# Designing an antibody against the copper chaperone CopZ

A histidine sits between the two cysteines of the copper-binding motif in CopZ, a bacterial copper chaperone. That histidine, its helix and the nearby surface make up the site for this antibody Fv.

Target sequence: MKTSEIKIKGMSCNHCVASIQKALSALEGVKSVDVSLENEMATVEYDEAKTEESIFKNVIDDIGFEAV

Starting design: VH: QVQLQQSGAELVKPGASVKLSCKASGYTFTDHFMHWVKQRPGQGLEWIGEIRPRRGYTNYNQIFEGKATLTVDKSSTTAYLQLSSLTSEDSAVYYCARLDDDAESFAYWGQGTSVTVSS VL: DIVMTQSPSSLTVTAGEKVTMTCKSSQSLFLSDDQKNYLTWYQQIPGQPPKLLIYWASTRASGVPDRFTGSGSGTDFTLTISSVQAEDLAVYYCQNVLTLPFTFGVGTKLELK

Folding the sequences together gives this model.
């Protein structure tokens, strides 16, 4: 199990948070997701044999936010 | 001036598919998620899912996975809800809706599309 | 998923009466980041789409008369109509807007005697 912290630009409302959290939580190998509007960050706990941080960044970008 | 105009009523047979449309106007279509909500006669409201038109990204309520498919056509500013393998449980009014940025609540609704599934 | 429980299922009242209906969520809808309760109330007149009535538990939407009052916090919320008018006959729904899926209560139907 690994944990990634991904900074996200462009989150302006809780609906954005809810959408990102649901999208990341649905990914195979993801155990937990915490998206913080205040901290502009997603914290993802995952099985590194099944997934990786670059997949999370792609999902965030696909929704229309900027993963840093 | 935000307007959501939905397609007309559908009468369909069990096992078929149907595709409902929601034409959006009065705002930048690619900047906002479009949501879909189901209401069976005499029943409450169920959130189906959302789509962001920019890249077509979707989130579904788990109970509608495999039943509902959300798509968009950006050039016509139209969102679509496809329902597959129809049963009587799918007979309902279907709404498209958009959140208001300030309220973070559904301030804008289409007029609804009635789907009736009968033999 | 957050379960939204509304009560009562229906109310029959005389015009001018005060009515109160409740909405309970299975999890807190309070977000400490912005100090808001992500609970929305809708009014639905038969044959029409739902209309936004109250957001953030207690803020009236534009054009909503001040006889409508939303209150509560966390998991327990109340919609009060201080003096019911004929045009208030509708179904009232509460909704979780904190987390997906955005779940609704089953509604409270308001009828006039």
């Amino acid at each position: 199990m690994k944990t990634s912290e991904i900074k996200i630009k462009g989150m302006s409302c809780n609906h954005c948070v809810a959408s990102i959290q649901k999208a990341l939580s649905a990914l195979e190998g993801v155990k937990s997701v915490d998206v913080s509007l205040e901290n502009e960050m997603a914290t993802v706990e995952y099985d590194e044999a099944k997934t990786e941080e670059s997949i999370f960044k792609n999902v965030i970008d696909d929704i229309g936010f900027e993963a840093v | 001036q935000v307007q959501l105009q939905q397609s007309g009523a559908e009468l369909v047979k069990p096992g078929a598919s149907v595709k409902l449309s929601c034409k959006a106007s009065g705002y930048t279509f690619t900047d906002h998620f479009m949501h879909w909500v189901k209401q069976r006669p005499g029943q409450g409201l169920e959130w189906i899912g959302e789509i962001r038109p920019r890249r077509g990204y979707t989130n579904y309520n788990q109970i509608f996975e495999g039943k509902a498919t959300l798509t968009v056509d950006k050039s016509s500013t139209t969102a679509y809800l496809q329902l597959s393998s129809l049963t009587s449980e799918d007979s309902a009014v279907y709404y498209c809706a958009r959140l208001d940025d300030d309220a973070e609540s559904f301030a804008y609704w289409g007029q609804g599309t009635s789907v009736t599934v009968s033999s | 998923d957050i379960v939204m429980t509304q009560s009562p299922s229906s109310l029959t009242v005389t015009a001018g009466e005060k009515v109160t209906m409740t909405c309970k969520s299975s999890q807190s809808l309070f977000l400490s980041d912005d100090q808001k309760n992500y609970l929305t109330w809708y009014q639905q007149i038969p044959g029409q789409p739902p209309k936004l009535l109250i957001y953030w538990a207690s803020t009236r939407a534009s054009g909503v008369p001040d006889r409508f009052t939303g209150s509560g916090s966390g998991t327990d919320f109340t919609l009060t109509i201080s003096s019911v008018q004929a045009e208030d006959l509708a179904v009232y729904y509460c909704q979780n807007v904190l987390t997906l899926p955005f779940t609704f209560g089953v509604g409270t139907k308001l009828e006039l005697k």

Every structure and binding outcome here is computed, with nothing measured. Numbering runs sequentially along each chain. Antibody residues carry VH or VL, and all others belong to CopZ.

In the starting model, His15 is surrounded by VH Phe33, VH His35, VH Leu99 and VL Phe102, and hydrogen-bonds to VH Glu50. CDR-H2 reaches over to Asp62 and Ile63, while the light chain meets Asn14 and Lys22. Each variant is compared with the parent sequence, the best design up to that point.

1. What happens with leucine in place of VH Phe33 and tyrosine in place of VL Leu31? The pair is predicted to weaken binding, and the parent sequence stays. The phenylalanine lies against His15, Ser19 and Ile63, and the original leucine against Asn14. The variant has no reliable docked structure, so neither mutation can be singled out.

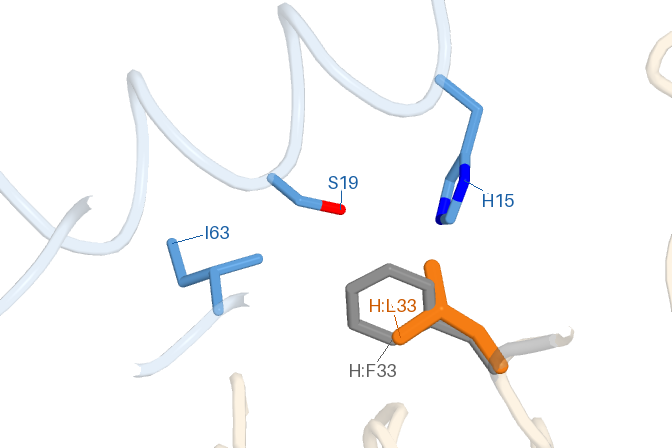
Leucine (orange, new) in place of VH Phe33 (gray, old), overlaid on the parent pose with target residues His15, Ser19 and Ile63 (blue). Throughout, dashed lines are the polar contacts of just the one model drawn; the discussion ignores those that don't recur across predictions.

2. How about valine in place of VH Arg52, with histidine in place of VL Asp33? Predicted binding weakens, and both are dropped. Valine cannot make the arginine's hydrogen bond to the Ile63 backbone. Removing the aspartate could ease repulsion from Glu38, but with no dependable pose, any such benefit stays hidden.

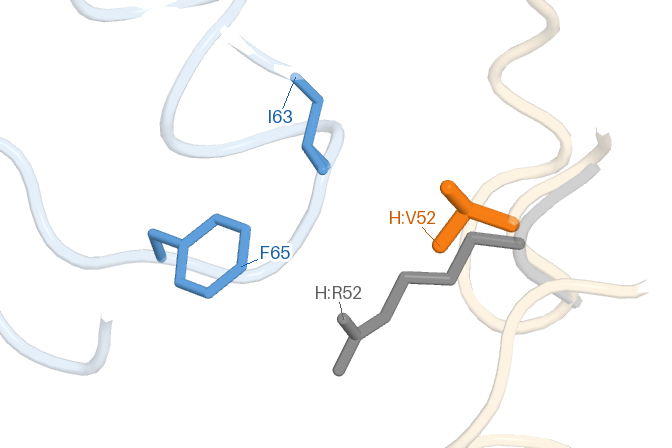
Valine in place of VH Arg52, overlaid on the parent pose near Ile63 and Phe65.

3. What does phenylalanine in place of VH Arg52 do? It is predicted to strengthen binding and joins the parent sequence. Where arginine engages only Ile63, the ring rests against Cys16, Ile63, Gly64 and Phe65, a largely nonpolar patch that plausibly suits it better. The pose shifts too: VH Asp31 gains a backbone hydrogen bond to Ser12, while VH Arg55 loses its salt bridge with Asp62.

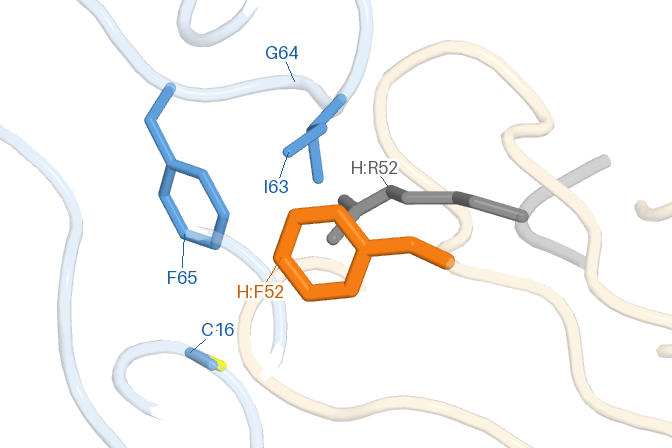
Phenylalanine in place of VH Arg52, with Cys16, Ile63, Gly64 and Phe65.

4. What follows from leucine in place of VH Phe33 plus tryptophan in place of VH Tyr57? Modelled binding is much weaker, so neither is kept. In the parent sequence, VH Phe33 now covers His15, Cys16 and Ser19, and VH Tyr57 leans on Ile63. Losing one ring or enlarging the other could spoil the fit, but the variant's pose is too uncertain to say.

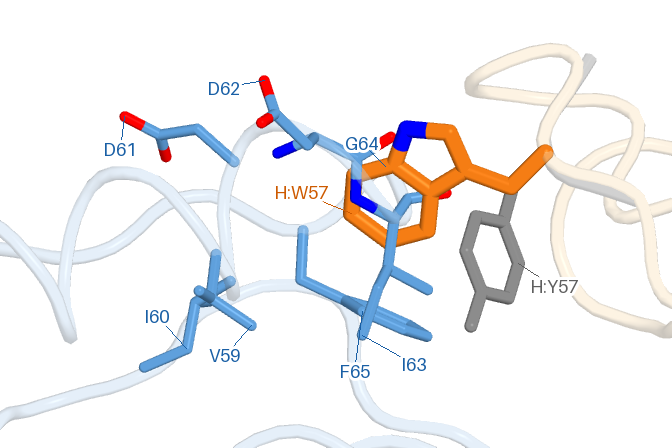
Tryptophan in place of VH Tyr57, overlaid on the parent pose beside the stretch from Val59 to Phe65.

5. How does the design respond to glycine in place of VH Phe52 and isoleucine in place of VH Asp101? Together they are predicted to weaken binding sharply and are discarded. Glycine has no side chain to cover the patch around Ile63 and Phe65. Isoleucine replaces a CDR-H3 residue that touches Cys13 and hydrogen-bonds to Asn14 through its backbone. No trustworthy pose emerges, and either mutation could be responsible.

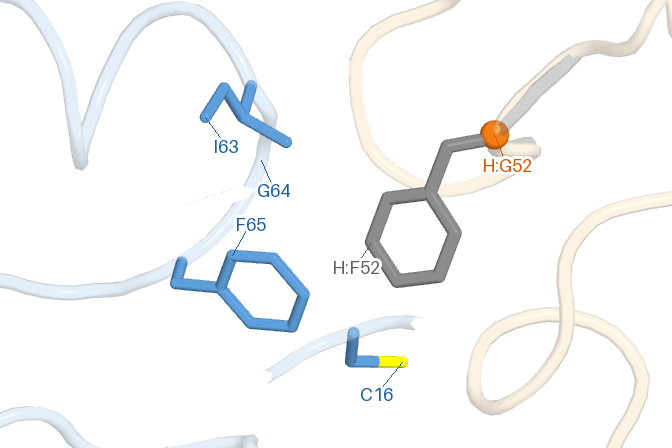
Glycine in place of VH Phe52, overlaid on the parent pose with Cys16, Ile63, Gly64 and Phe65.

6. And asparagine in place of VH Phe52, alongside isoleucine in place of VH Glu104? The prediction is far weaker binding, leaving the parent sequence unchanged. The variant does not dock convincingly. Chemically, it offers a small polar group to a nonpolar patch and removes the carboxylate that hydrogen-bonds to Asn14, so both are plausible costs.

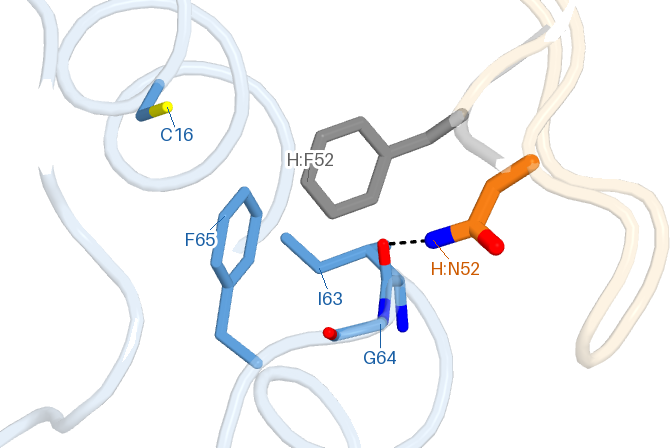
Asparagine in place of VH Phe52, with Cys16, Ile63, Gly64 and Phe65.

7. What comes of lysine in place of VH Arg55 and isoleucine in place of VL Leu100? The combination is predicted to strengthen binding greatly, and both mutations carry forward. Lysine keeps the hydrogen bond to the Asp61 backbone and the contacts with Asp61 and Gly64, but no longer touches Asp62. Isoleucine settles against Lys22, which leucine only grazes. A closer fit to that lysine's hydrocarbon stem may help, though the credit cannot be divided.

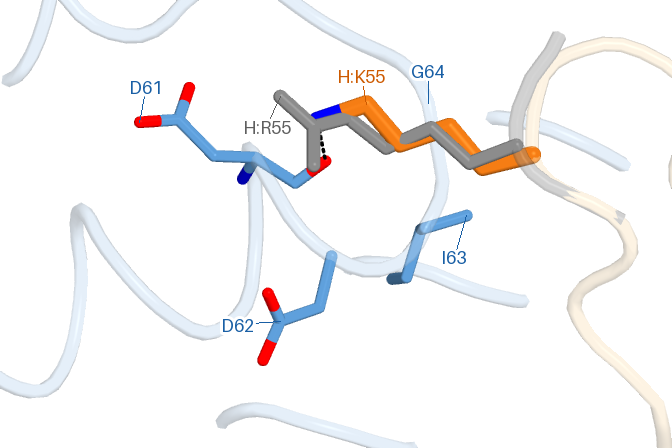
Lysine in place of VH Arg55, beside Asp61, Asp62, Ile63 and Gly64.

8. What is the effect of tyrosine in place of VH His32? Computed binding strengthens, and this becomes the parent sequence. Histidine hardly reaches Cys13, whereas the larger tyrosine lies against it, probably because an aromatic face pairs well with polarizable sulfur. VH Asp101 also gains a hydrogen bond to the Asn14 backbone.

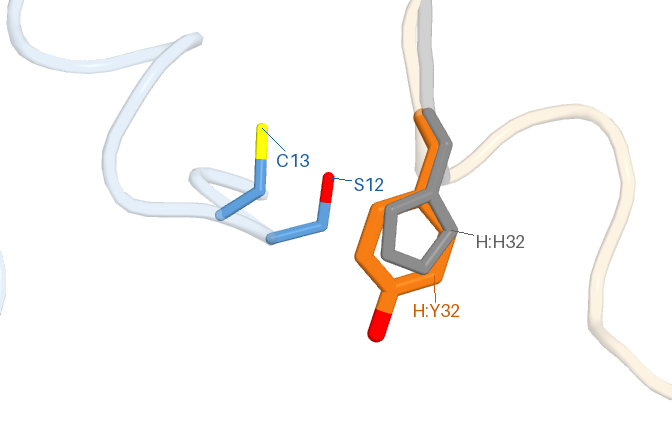
Tyrosine in place of VH His32, near Ser12 and Cys13.

9. How does alanine in place of VH Asp31 fare? It is predicted to weaken binding substantially and is left behind. The backbone hydrogen bond to Ser12 survives, but the snug contact with that serine goes. VH Arg54 also loses its hold on Ser12 and Phe65, and VH Lys55 its salt bridge with Asp61. The aspartate may therefore help position neighboring CDR-H2.

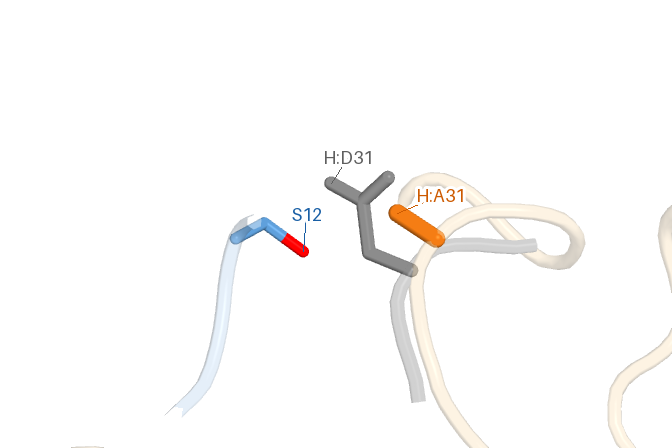
Alanine in place of VH Asp31, next to Ser12.

10. What about threonine in place of both VH Asp31 and VH His35? Expected binding falls steeply, and the parent sequence stands. The aspartate engages Ser12 and the histidine just brushes His15, but neither threonine keeps a stable contact with CopZ. VH Tyr32 also leaves Cys13, and VH Phe33 leaves Cys16 and Ser19, suggesting that CDR-H1 loosens as a whole.

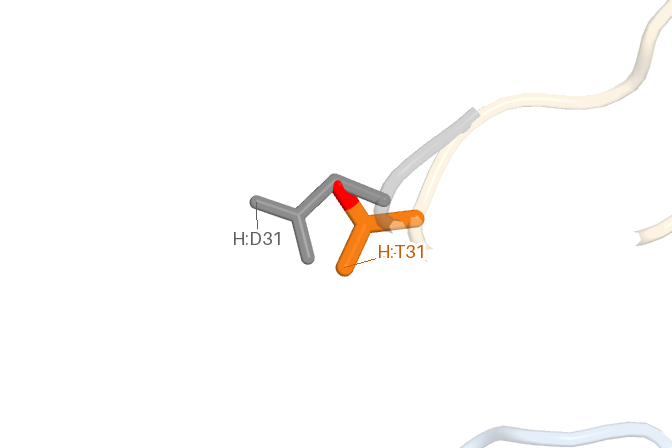
Threonine in place of VH Asp31, with the parent laid onto the new pose and no target residue close enough to draw.

11. What does asparagine in place of VH Phe33 change? It is predicted to weaken binding severely and is not adopted. No credible pose is found, and this time a single mutation is responsible. A short amide probably cannot replace the broad ring across His15, Cys16 and Ser19, a reading that also fits both variants with leucine here.

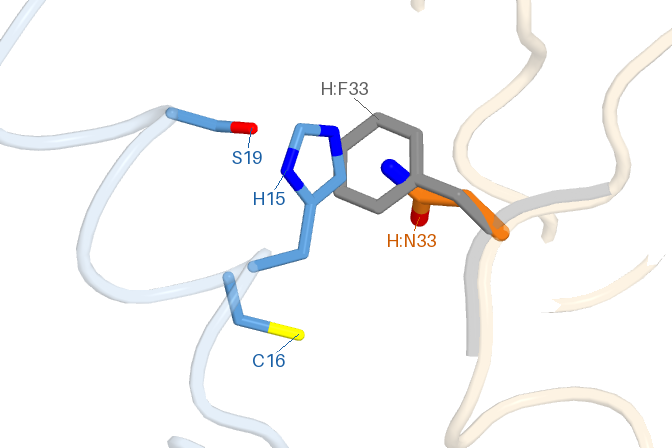
Asparagine in place of VH Phe33, overlaid on the parent pose with His15, Cys16 and Ser19.

12. Where does serine in place of VH Tyr32 lead? To much weaker predicted binding, so tyrosine stays. Serine makes no lasting contact with the target, and its neighbors slip as well: VH Asp31 from Ser12 and VH Phe33 from Cys16. Alongside the histidine result, this suggests the position needs enough bulk to reach Cys13.

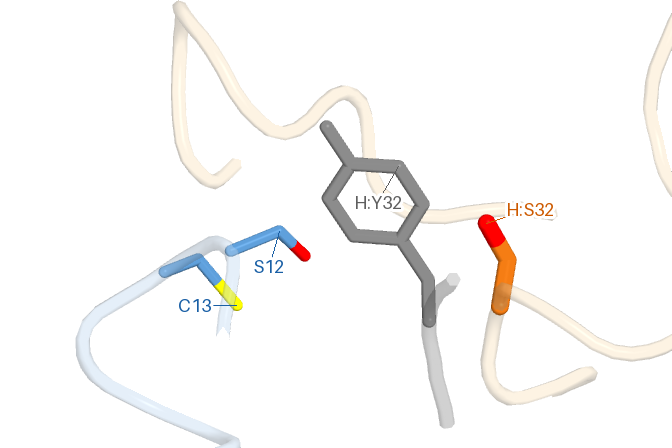
Serine in place of VH Tyr32, near Ser12 and Cys13.

13. What results from tryptophan in place of VH Phe52 with tyrosine in place of VL Phe102? Binding is predicted to weaken markedly, and both phenylalanines remain. One mutation enlarges the ring between Cys16 and Phe65, and the other adds a hydroxyl to a ring touching His15. Crowding is possible at either spot, but the docking is too uncertain to locate the problem.

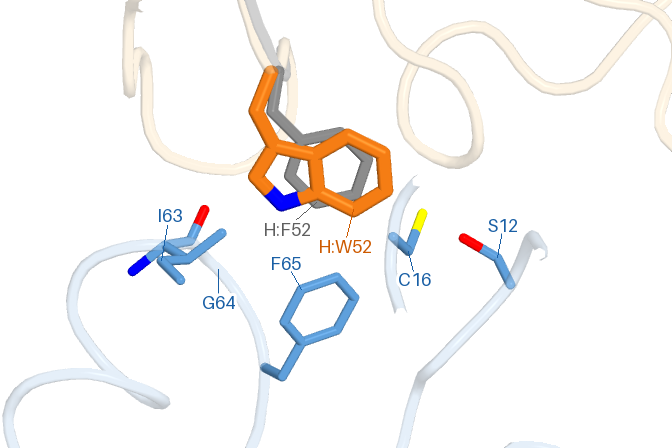
Tryptophan in place of VH Phe52, overlaid on the parent pose with Ser12, Cys16, Ile63, Gly64 and Phe65.

14. How does tyrosine in place of VH Asp101 perform? The model predicts far weaker binding, and the mutation is set aside. Tyrosine touches Ser12 and Cys13 but loses the aspartate's hydrogen bonds with Asn14. Meanwhile VH Asp31 comes off Ser12 and VH Tyr32 off Cys13, as though the new ring were displacing CDR-H1.

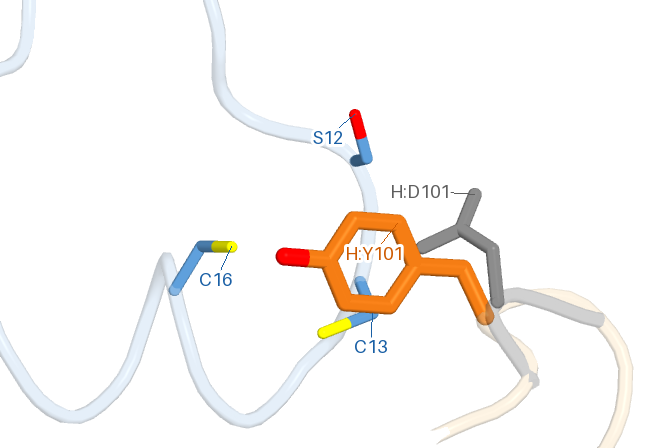
Tyrosine in place of VH Asp101, with the parent laid onto the new pose near Ser12, Cys13 and Cys16.

15. What happens with phenylalanine in place of VH Asp101? This too is predicted to weaken binding heavily, and aspartate is retained. The variant yields no reliable pose. Taken with the tyrosine and isoleucine variants, it suggests that the spot beside Cys13 and Asn14 suits a compact side chain able to accept a hydrogen bond from the target's backbone.

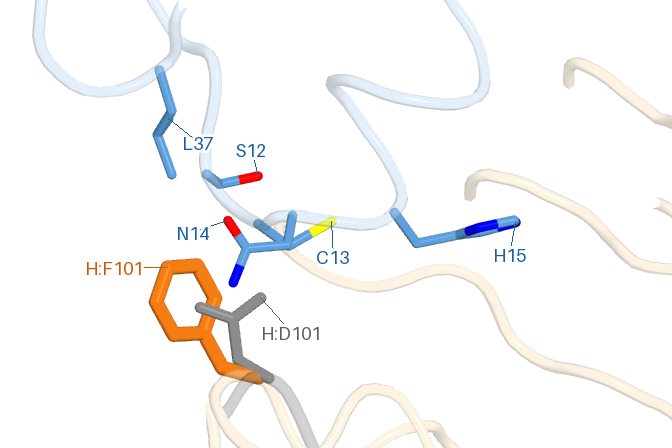
Phenylalanine in place of VH Asp101, overlaid on the parent pose near Ser12, Cys13, Asn14 and His15.

16. What is the result of asparagine in place of VH Asp31 and alanine in place of VL Ile100? Predicted binding drops a long way, so the parent sequence is kept. Asparagine preserves the Ser12 contact and backbone hydrogen bond, while alanine scarcely reaches Lys22. The VH Lys55 salt bridge with Asp61 also disappears. These modest changes do not fully explain so large a drop, and neither mutation is tested alone.

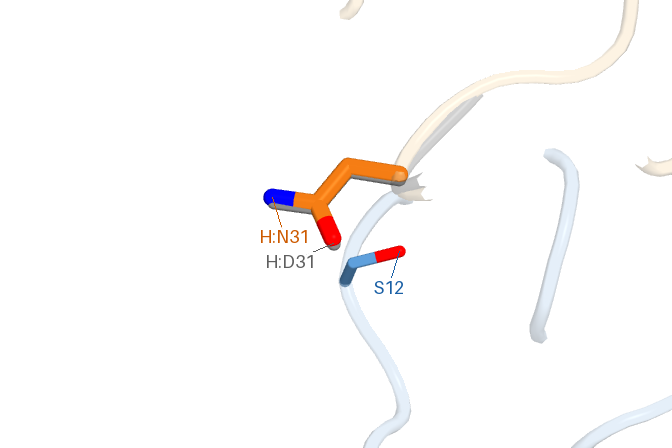
Asparagine in place of VH Asp31, next to Ser12.

The best design overall is variant 8, which carries VH Tyr32, VH Phe52, VH Lys55 and VL Ile100. Its interface is modelled with confidence, and it is predicted to bind far more strongly than the starting design.

Final design: VH: QVQLQQSGAELVKPGASVKLSCKASGYTFTDYFMHWVKQRPGQGLEWIGEIFPRKGYTNYNQIFEGKATLTVDKSSTTAYLQLSSLTSEDSAVYYCARLDDDAESFAYWGQGTSVTVSS VL: DIVMTQSPSSLTVTAGEKVTMTCKSSQSLFLSDDQKNYLTWYQQIPGQPPKLLIYWASTRASGVPDRFTGSGSGTDFTLTISSVQAEDLAVYYCQNVLTIPFTFGVGTKLELK

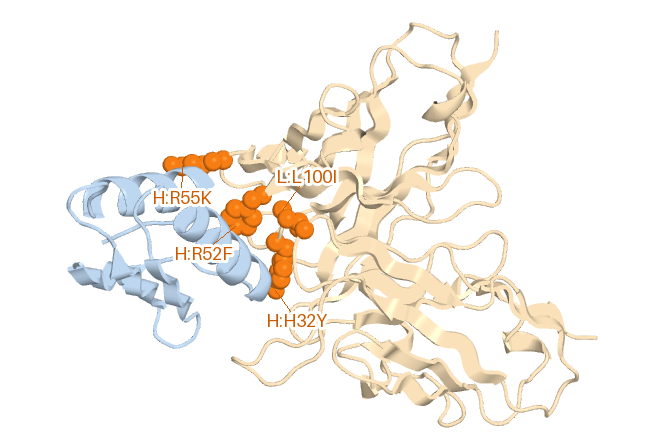
The whole final complex, with CopZ in pale blue, the antibody in pale orange and side chains that differ from the start as orange spheres.

For this target, the predictions favor aromatic rings around the cysteines and histidine: VH Tyr32 on Cys13, VH Phe33 across His15, Cys16 and Ser19, and VH Phe52 on the patch formed by Cys16, Ile63, Gly64 and Phe65. They favor short acidic side chains at the polar edge, with VH Asp31 by Ser12 and VH Asp101 by Asn14.

Lysine at VH 55 near Asp61 and isoleucine at VL 100 against Lys22 are supported as a pair. VH Glu50 and VH Arg54 supply hydrogen bonds in the final model, though neither is mutated.

The predictions argue against small polar replacements at VH 32 or 33, trimming VH Asp31 to alanine, and aromatic rings at VH 101. At VH 52, phenylalanine is the only replacement favored, although valine, glycine, asparagine and tryptophan each appear only alongside a second mutation.